Substitutions in a nanobody against a gamma-glutamylcyclotransferase family protein

Our target is a gamma-glutamylcyclotransferase family protein from Planctomycetales, possibly a single domain of it: MKLFVYGTLKRGFSRATVLQGETYLGTARTQTRYRMFNCGNYPGLVEVPEGLSIEGELWEVRPECLERLDEIEGVEIGLYQRVKVLLKSPHDRVDAETYLYLQSIEGMPDCGVRWG

We start from this nanobody, numbered sequentially along its chain: EVQLVESGGGLVQPGGSLRLSCAASGFPVSKKLMAWFRQAPGKEREGVSGIYARADYIYYADSVKGRFTISSDNAKNTVYLQMNSLRPEDTAVYYCARARRVKNGRIHESDVDYWGKGTLVTVSS

In silico complex, binder last:
Amino acid sequence: MKLFVYGTLKRGFSRATVLQGETYLGTARTQTRYRMFNCGNYPGLVEVPEGLSIEGELWEVRPECLERLDEIEGVEIGLYQRVKVLLKSPHDRVDAETYLYLQSIEGMPDCGVRWG
Amino acid sequence: EVQLVESGGGLVQPGGSLRLSCAASGFPVSKKLMAWFRQAPGKEREGVSGIYARADYIYYADSVKGRFTISSDNAKNTVYLQMNSLRPEDTAVYYCARARRVKNGRIHESDVDYWGKGTLVTVSS
Repeated sequence: MKLFVYGTLKRGFSRATVLQGETYLGTARTQTRYRMFNCGNYPGLVEVPEGLSIEGELWEVRPECLERLDEIEGVEIGLYQRVKVLLKSPHDRVDAETYLYLQSIEGMPDCGVRWG
Repeated sequence: EVQLVESGGGLVQPGGSLRLSCAASGFPVSKKLMAWFRQAPGKEREGVSGIYARADYIYYADSVKGRFTISSDNAKNTVYLQMNSLRPEDTAVYYCARARRVKNGRIHESDVDYWGKGTLVTVSS
């Protein structure tokens, strides 16, 4: 399964080791349908009608890694939701998912297009 | 079998500090959404703070932000609430809870699976 990561899971960031052993596919950008906020020590991505093109990485991840990722992202408790992501050309036909932030971003700083 | 046992309540002067502990058994606290609620006399029970250590997620109610600190010790399977700069309005029975989810930026009582018996905190004035 292809996963778009934009925050602490990126190579060189605090949770990069979670993806160790998975396949890095390169950099990618979202369509202009997203915004990214600083939720503390990690970013949160939200979908909005007039957003930005968010920079990130594409990975091919195995089912067991995806289970760990869902746990770390708090999917069970409603912190993030794993959904299909709209990517910009040349990845616009890639069937990929990402983690969207489900809690309020009120009062959180906008991170622009790149974490870190 | 899930059990939540609170301790650390007592009588304290305004401006003082207390540390509450919630010893959990039957599940690892690091993999569940844990929370502190409180109920003052004659009032509804309200959420105070929550922690989901697996995702490094911490939440505080506005009324306690900057004064209270939630933490966990996974080796002891215990959740803590450090309460500083205590005020008379913090007087309440404090409950440890395990919840299923965060919804609309808060933890609702209807999403709590398990409650502790509570520990009384009295801030004298």

Every structure and every verdict on binding here is a prediction drawn from a modeled interface, with nothing measured.

We begin with D56G, in CDR2, and predicted affinity is about the same. The binder's D56 forms a salt bridge with the target's R15, whereas glycine only grazes target R15 and Y42. Since removing the side chain costs nothing evident, that charge pair probably contributes little. The starting nanobody remains the parent sequence, the one we build on and compare against.

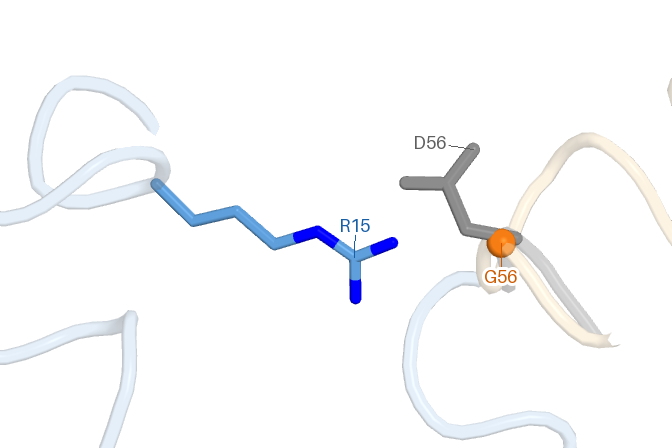
D56G beside target R15, with the old side chain in gray, the new one in orange and target residues in blue. The close-ups each come from a single predicted structure, whose polar contacts are dashed; the text goes by what most predictions agree on, which may be fewer bonds.

Next comes L33M+D56S+Y57F, which leaves predicted affinity essentially unchanged. In CDR1, methionine rests on the target's I77 as leucine does. In CDR2, phenylalanine keeps tyrosine's contact with target L79, and serine gives up the bridge to R15. The binder's V102 also picks up packing against I77. These hydrophobic contacts seem to accept similar side chains, but we keep the parent sequence.

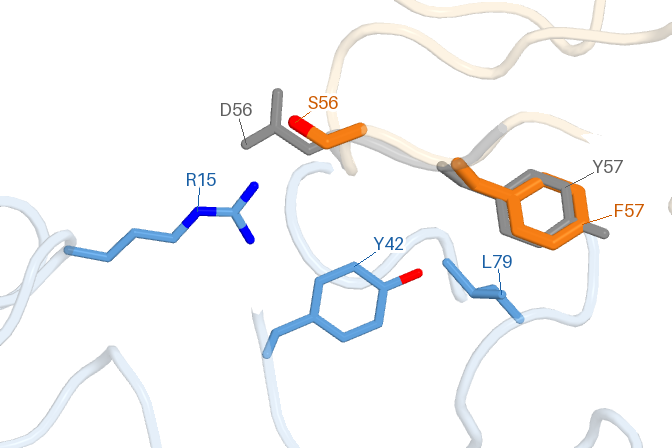
Y57F and D56S with target R15, Y42 and L79.

With D56S+Y57M+G105W, predicted affinity again holds level. The bridge to target R15 goes, and methionine lies across target I77 and L79. In CDR3, tryptophan keeps glycine's backbone hydrogen bond to target Q103, packs against target Y101, Q103 and M108, and donates a hydrogen bond to the backbone of target S104. So there is room for a large ring, yet the added contacts bring no net gain in this combination, and it is not carried forward.

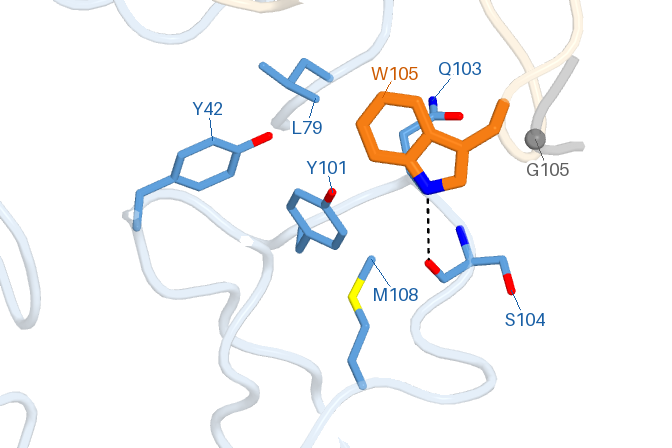
G105W with target residues including Y101, Q103, S104 and M108.

The CDR3 mutant R101M+V102Y has lower predicted affinity. Methionine leans on the target's I77 as arginine does, and tyrosine retains valine's backbone hydrogen bonds to target I77 and Q103, along with its packing on Q103. The contacts therefore don't explain the loss, and both substitutions are dropped.

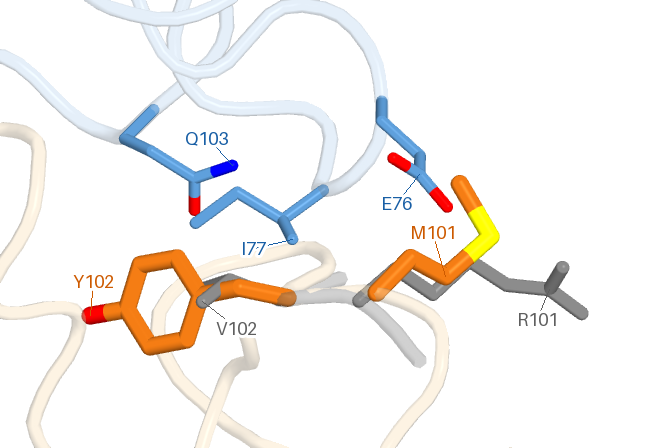
V102Y and R101M with target E76, I77 and Q103.

For Y52K+Y57N+V102P, predicted affinity is far lower. The mutant cannot be placed on the target with confidence, so we reason from the parent sequence. There the binder's Y52 hydrogen-bonds to the backbone of target E71 and covers G74 and I77, while its Y57 sits on target L79. Lysine and asparagine are poor stand-ins for those rings, and proline lacks the amide hydrogen that V102 can offer for backbone pairing. Any of the three could be responsible, and none is kept.

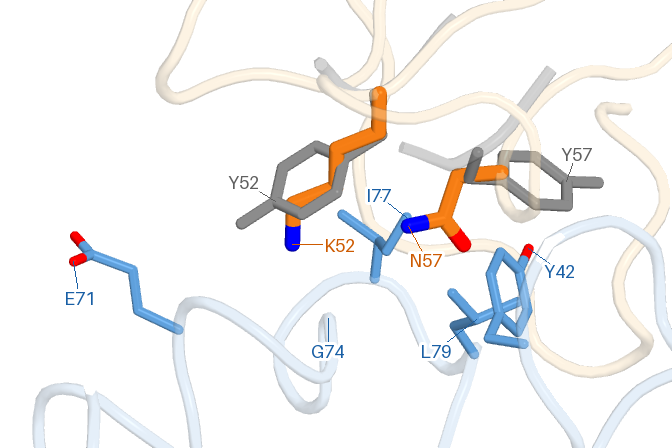
Y52K and Y57N, laid onto the parent sequence's pose, with target Y42, E71, G74, I77 and L79.

K31H+Y57F makes no appreciable difference to predicted affinity. The binder's K31, in CDR1, only brushes target E71, and histidine makes no consistent contact. Phenylalanine once more holds its place on target L79, suggesting that the hydroxyl of Y57 is dispensable. The parent sequence stays.

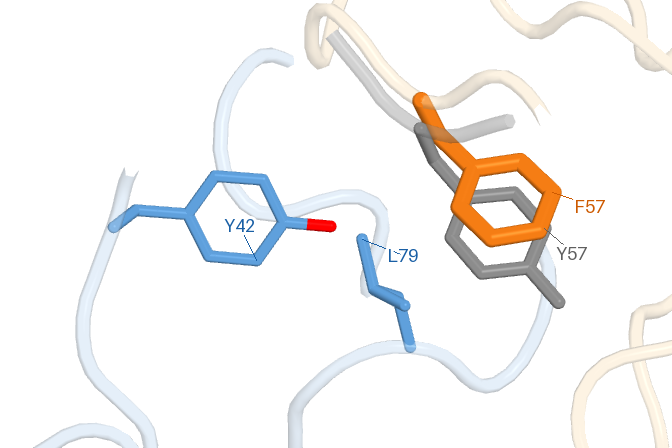
Y57F with target Y42 and L79.

Now take K31R+K103I, for which predicted affinity is higher. Where lysine hardly reaches the target's E71, arginine forms a salt bridge with it, perhaps helped by its longer reach and broad guanidinium group. The binder's position 103, in CDR3, only skims target Q103 as either lysine or isoleucine. The bridge is the visible change, though we cannot separate the two substitutions. This mutant becomes the parent sequence.

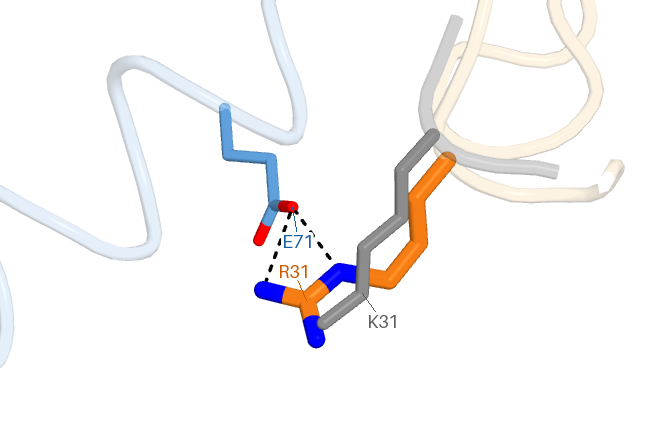
K31R with target E71.

The single CDR2 substitution R54L gives higher predicted affinity too. The binder's R54 packs against target E71 and I72, forms a salt bridge with E71, and hydrogen-bonds through its backbone to target R15. Leucine keeps everything except the salt bridge. A plausible reading is that this spot values nonpolar packing over charge: leucine suits I72, costs less to take out of water, and leaves E71 to pair with the binder's R31. We carry it into the parent sequence.

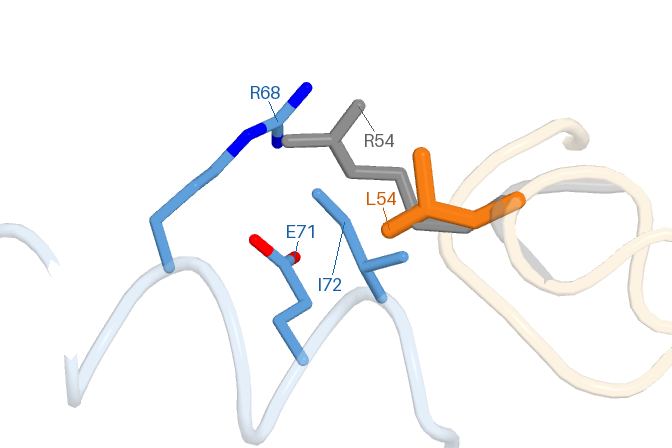
R54L with target R68, E71 and I72.

With R31M+L33H, both in CDR1, predicted affinity is much lower, and no reliable pose emerges. Methionine cannot make arginine's salt bridge to target E71, and histidine puts a polar ring where leucine meets target I77. Either might do the damage, and we discard both.

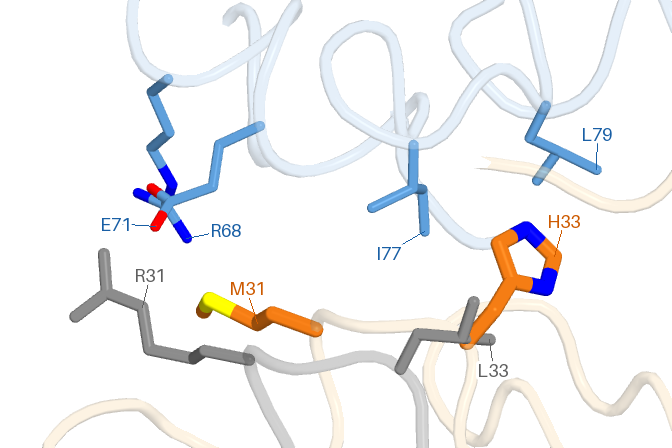
R31M and L33H with target R68, E71, I77 and L79.

A55D+D56F, in CDR2, comes out far lower in predicted affinity. The binder's A55 lightly touches target R15, Y42, I72 and L79. Aspartate presses against target E73, L79 and Y80, bringing its negative charge close to that of E73. Next door, D56 rests on target Y42 in the current parent sequence, and phenylalanine contacts both Y42 and R15. The binder's Y52 and V102 also gain contact with L79. Repulsion and crowding may outweigh all this extra packing, and the mutant is set aside.

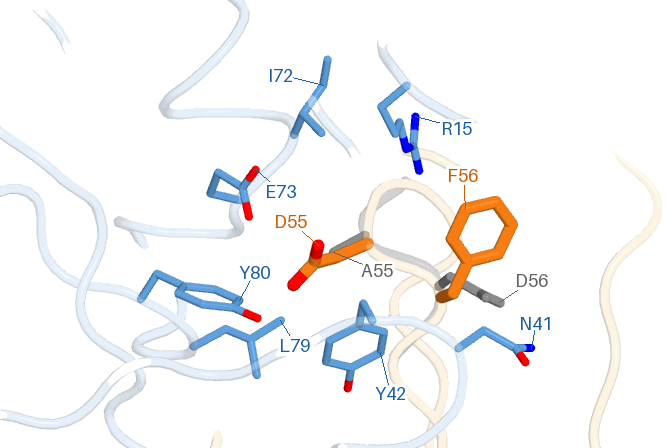
A55D and D56F with target residues including R15, Y42, E73, L79 and Y80.

Predicted affinity is also far lower for L33T+L54E+D56Y. We have no trustworthy pose, but threonine would offer target I77 less hydrophobic surface than leucine, and glutamate would put an acid beside target E71. Tyrosine adds bulk where aspartate meets target Y42. These are suspects only, and the parent sequence stands.

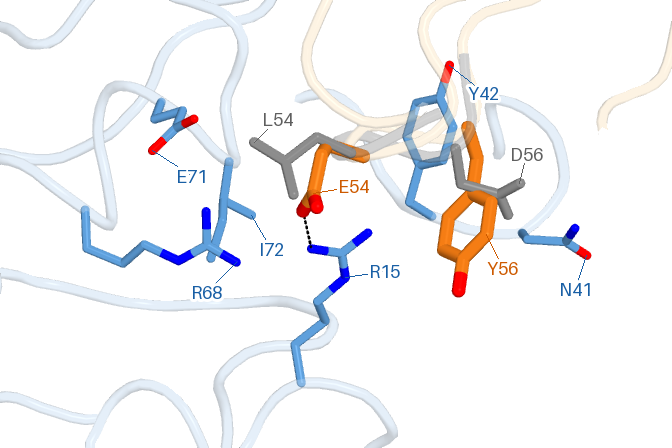
L54E and D56Y with target residues including R15, Y42, E71 and I72.

Y52G+G105S takes predicted affinity sharply lower, again without a dependable pose. Glycine removes the ring that covers target G74 and I77, and with it the hydrogen bond to the backbone of E71. Serine could in principle preserve the binder's backbone bond from position 105 to target Q103, and even tryptophan fits there. I would therefore suspect the missing tyrosine, though it is not tested alone. Neither substitution is retained.

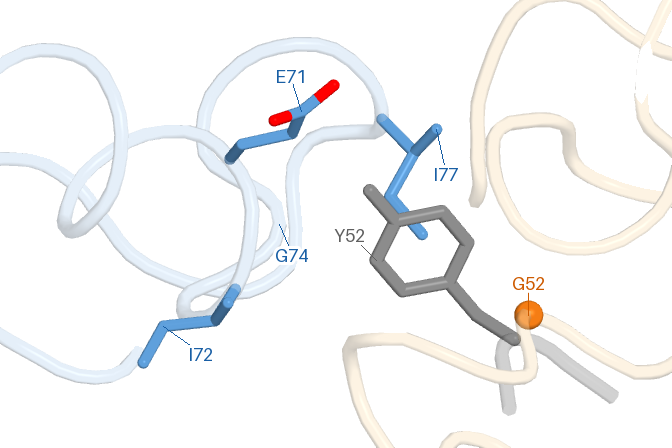
Y52G with target E71, I72, G74 and I77.

For A55V+D56N+R100I, we find much lower predicted affinity. Valine packs against target I72 and L79, which alanine only grazes, while asparagine loosens the contact with target Y42. The binder's position 100, in CDR3, stays at the fringe of target E76 and I77. Meanwhile the binder's Y52, itself unchanged, loses its hydrogen bond to target E71 and its packing on G74. A larger residue at 55 may be nudging the loop out of place, which could apply to aspartate as well. We stay with the parent sequence.

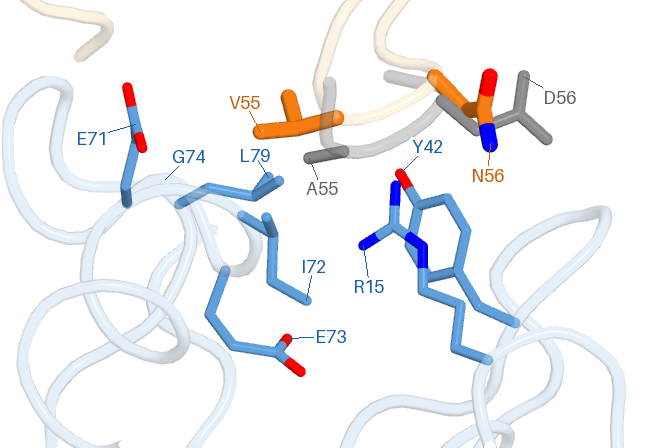
A55V and D56N with target residues including Y42, E71, I72, G74 and L79.

R100L on its own leaves predicted affinity about where it is. Both arginine and leucine make only glancing contact with target E76 and I77. The charge here seems unnecessary, which points toward the CDR2 substitutions as the cause of the previous mutant's loss. Leucine is not adopted.

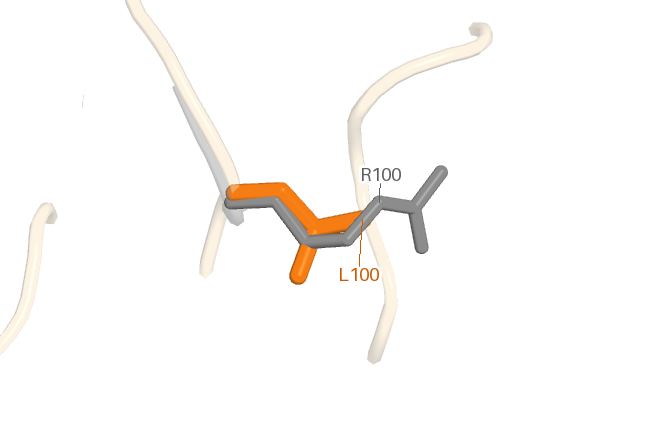
R100L, with no target residue near enough to be drawn.

With R31S+L33T+R101G, predicted affinity is far lower, and the binder's position on the target becomes uncertain. Serine forfeits the salt bridge to target E71, while threonine and glycine shrink two of the side chains that lie against target I77. Losing several supports together probably accounts for the fall, and the mutant is dropped.

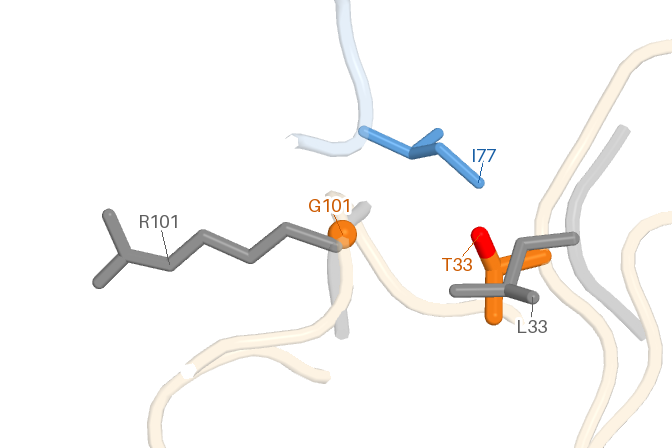
R101G and L33T with target I77.

P28T+G105N+I107T has higher predicted affinity. Neither the binder's position 28, in CDR1, nor its position 107, in CDR3, touches the target consistently, before or after. Asparagine at 105 keeps the backbone bond to target Q103 and adds a side-chain hydrogen bond to the backbone of target S104. That is the apparent gain, but tryptophan makes such a bond too without a net benefit, and the threonines may act indirectly on loop shape. All three enter the parent sequence.

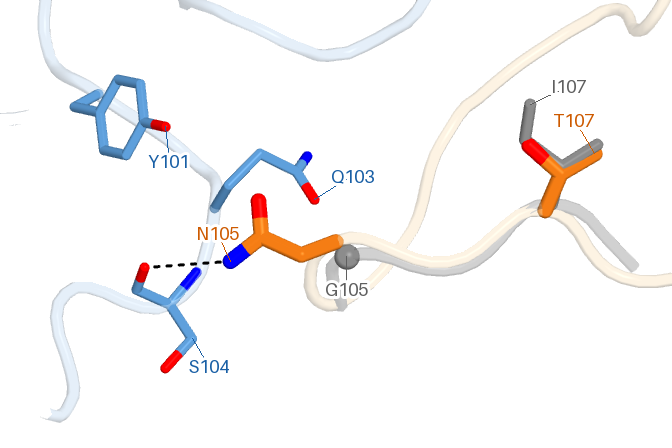
G105N and I107T with target Y101, Q103 and S104.

Back in CDR1, R31K+L33N yields lower predicted affinity. This time lysine does form the salt bridge with target E71, and packs against it too, while the binder's K32 regains a bridge to target E76 seen in the starting nanobody. Asparagine still touches target I77, so no lost contact explains the result. A polar amide may simply be a poorer partner for isoleucine than leucine is. The parent sequence is unchanged.

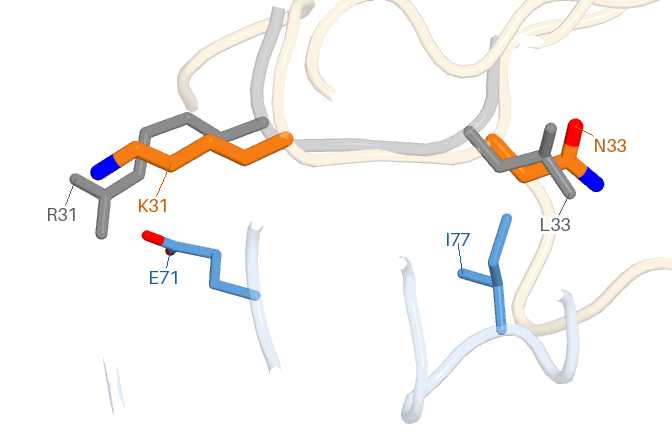
R31K and L33N with target E71 and I77.

For N105M alone, predicted affinity is lower. Methionine keeps the backbone bond to target Q103 but merely packs against target S104, where asparagine makes a hydrogen bond. Because nothing else is substituted, this is good evidence for asparagine here, probably because its compact amide satisfies the target's backbone. We keep N105.

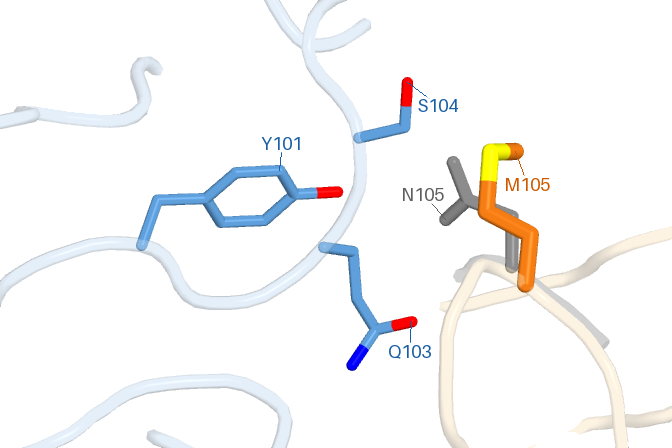
N105M with target Y101, Q103 and S104.

The best design overall carries P28T+K31R+R54L+K103I+G105N+I107T. Its modeled interface is confident, and its predicted affinity is far higher than that of the starting nanobody.

Here is its sequence: EVQLVESGGGLVQPGGSLRLSCAASGFTVSRKLMAWFRQAPGKEREGVSGIYALADYIYYADSVKGRFTISSDNAKNTVYLQMNSLRPEDTAVYYCARARRVINNRTHESDVDYWGKGTLVTVSS

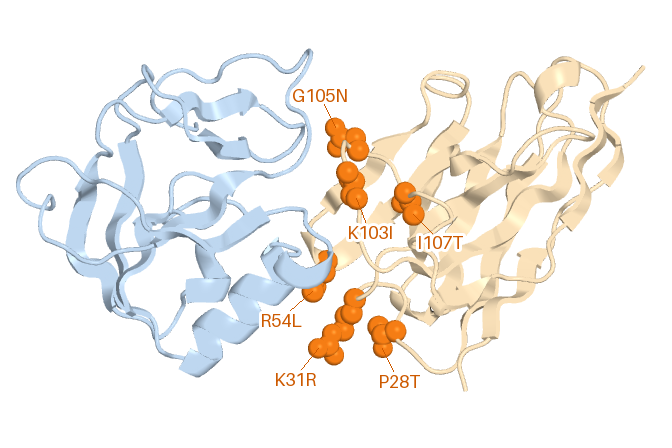
The final complex, with the target in pale blue, the binder in pale orange and side chains that differ from the start as orange spheres.

So what does this target want? The predictions favor nonpolar cover over its I72, G74, I77 and L79. On the binder, that means leucine or methionine at 33, leucine at 54, and tyrosine, phenylalanine or methionine at 57. They also favor keeping Y52, whose ring packs while its hydroxyl bonds to the target's backbone, and keeping R101 and V102 against target I77.

Around that patch, the predictions favor arginine at binder position 31 to pair with target E71, an intact backbone hydrogen bond between binder V102 and target I77, and backbone bonds from binder 102, 104 and 105 to target Q103. Asparagine at 105 adds the link to target S104. Binder position 100 appears permissive, and 56 tolerates small residues, its partner shifting from target R15 at the start to N41 in the final model.

What to avoid is less certain, because it comes mostly from combined substitutions. The predictions lean against polar residues at binder position 33, replacing Y52, enlarging A55, proline at 102, and acids at 54 or 55, where the target already presents E71 and E73.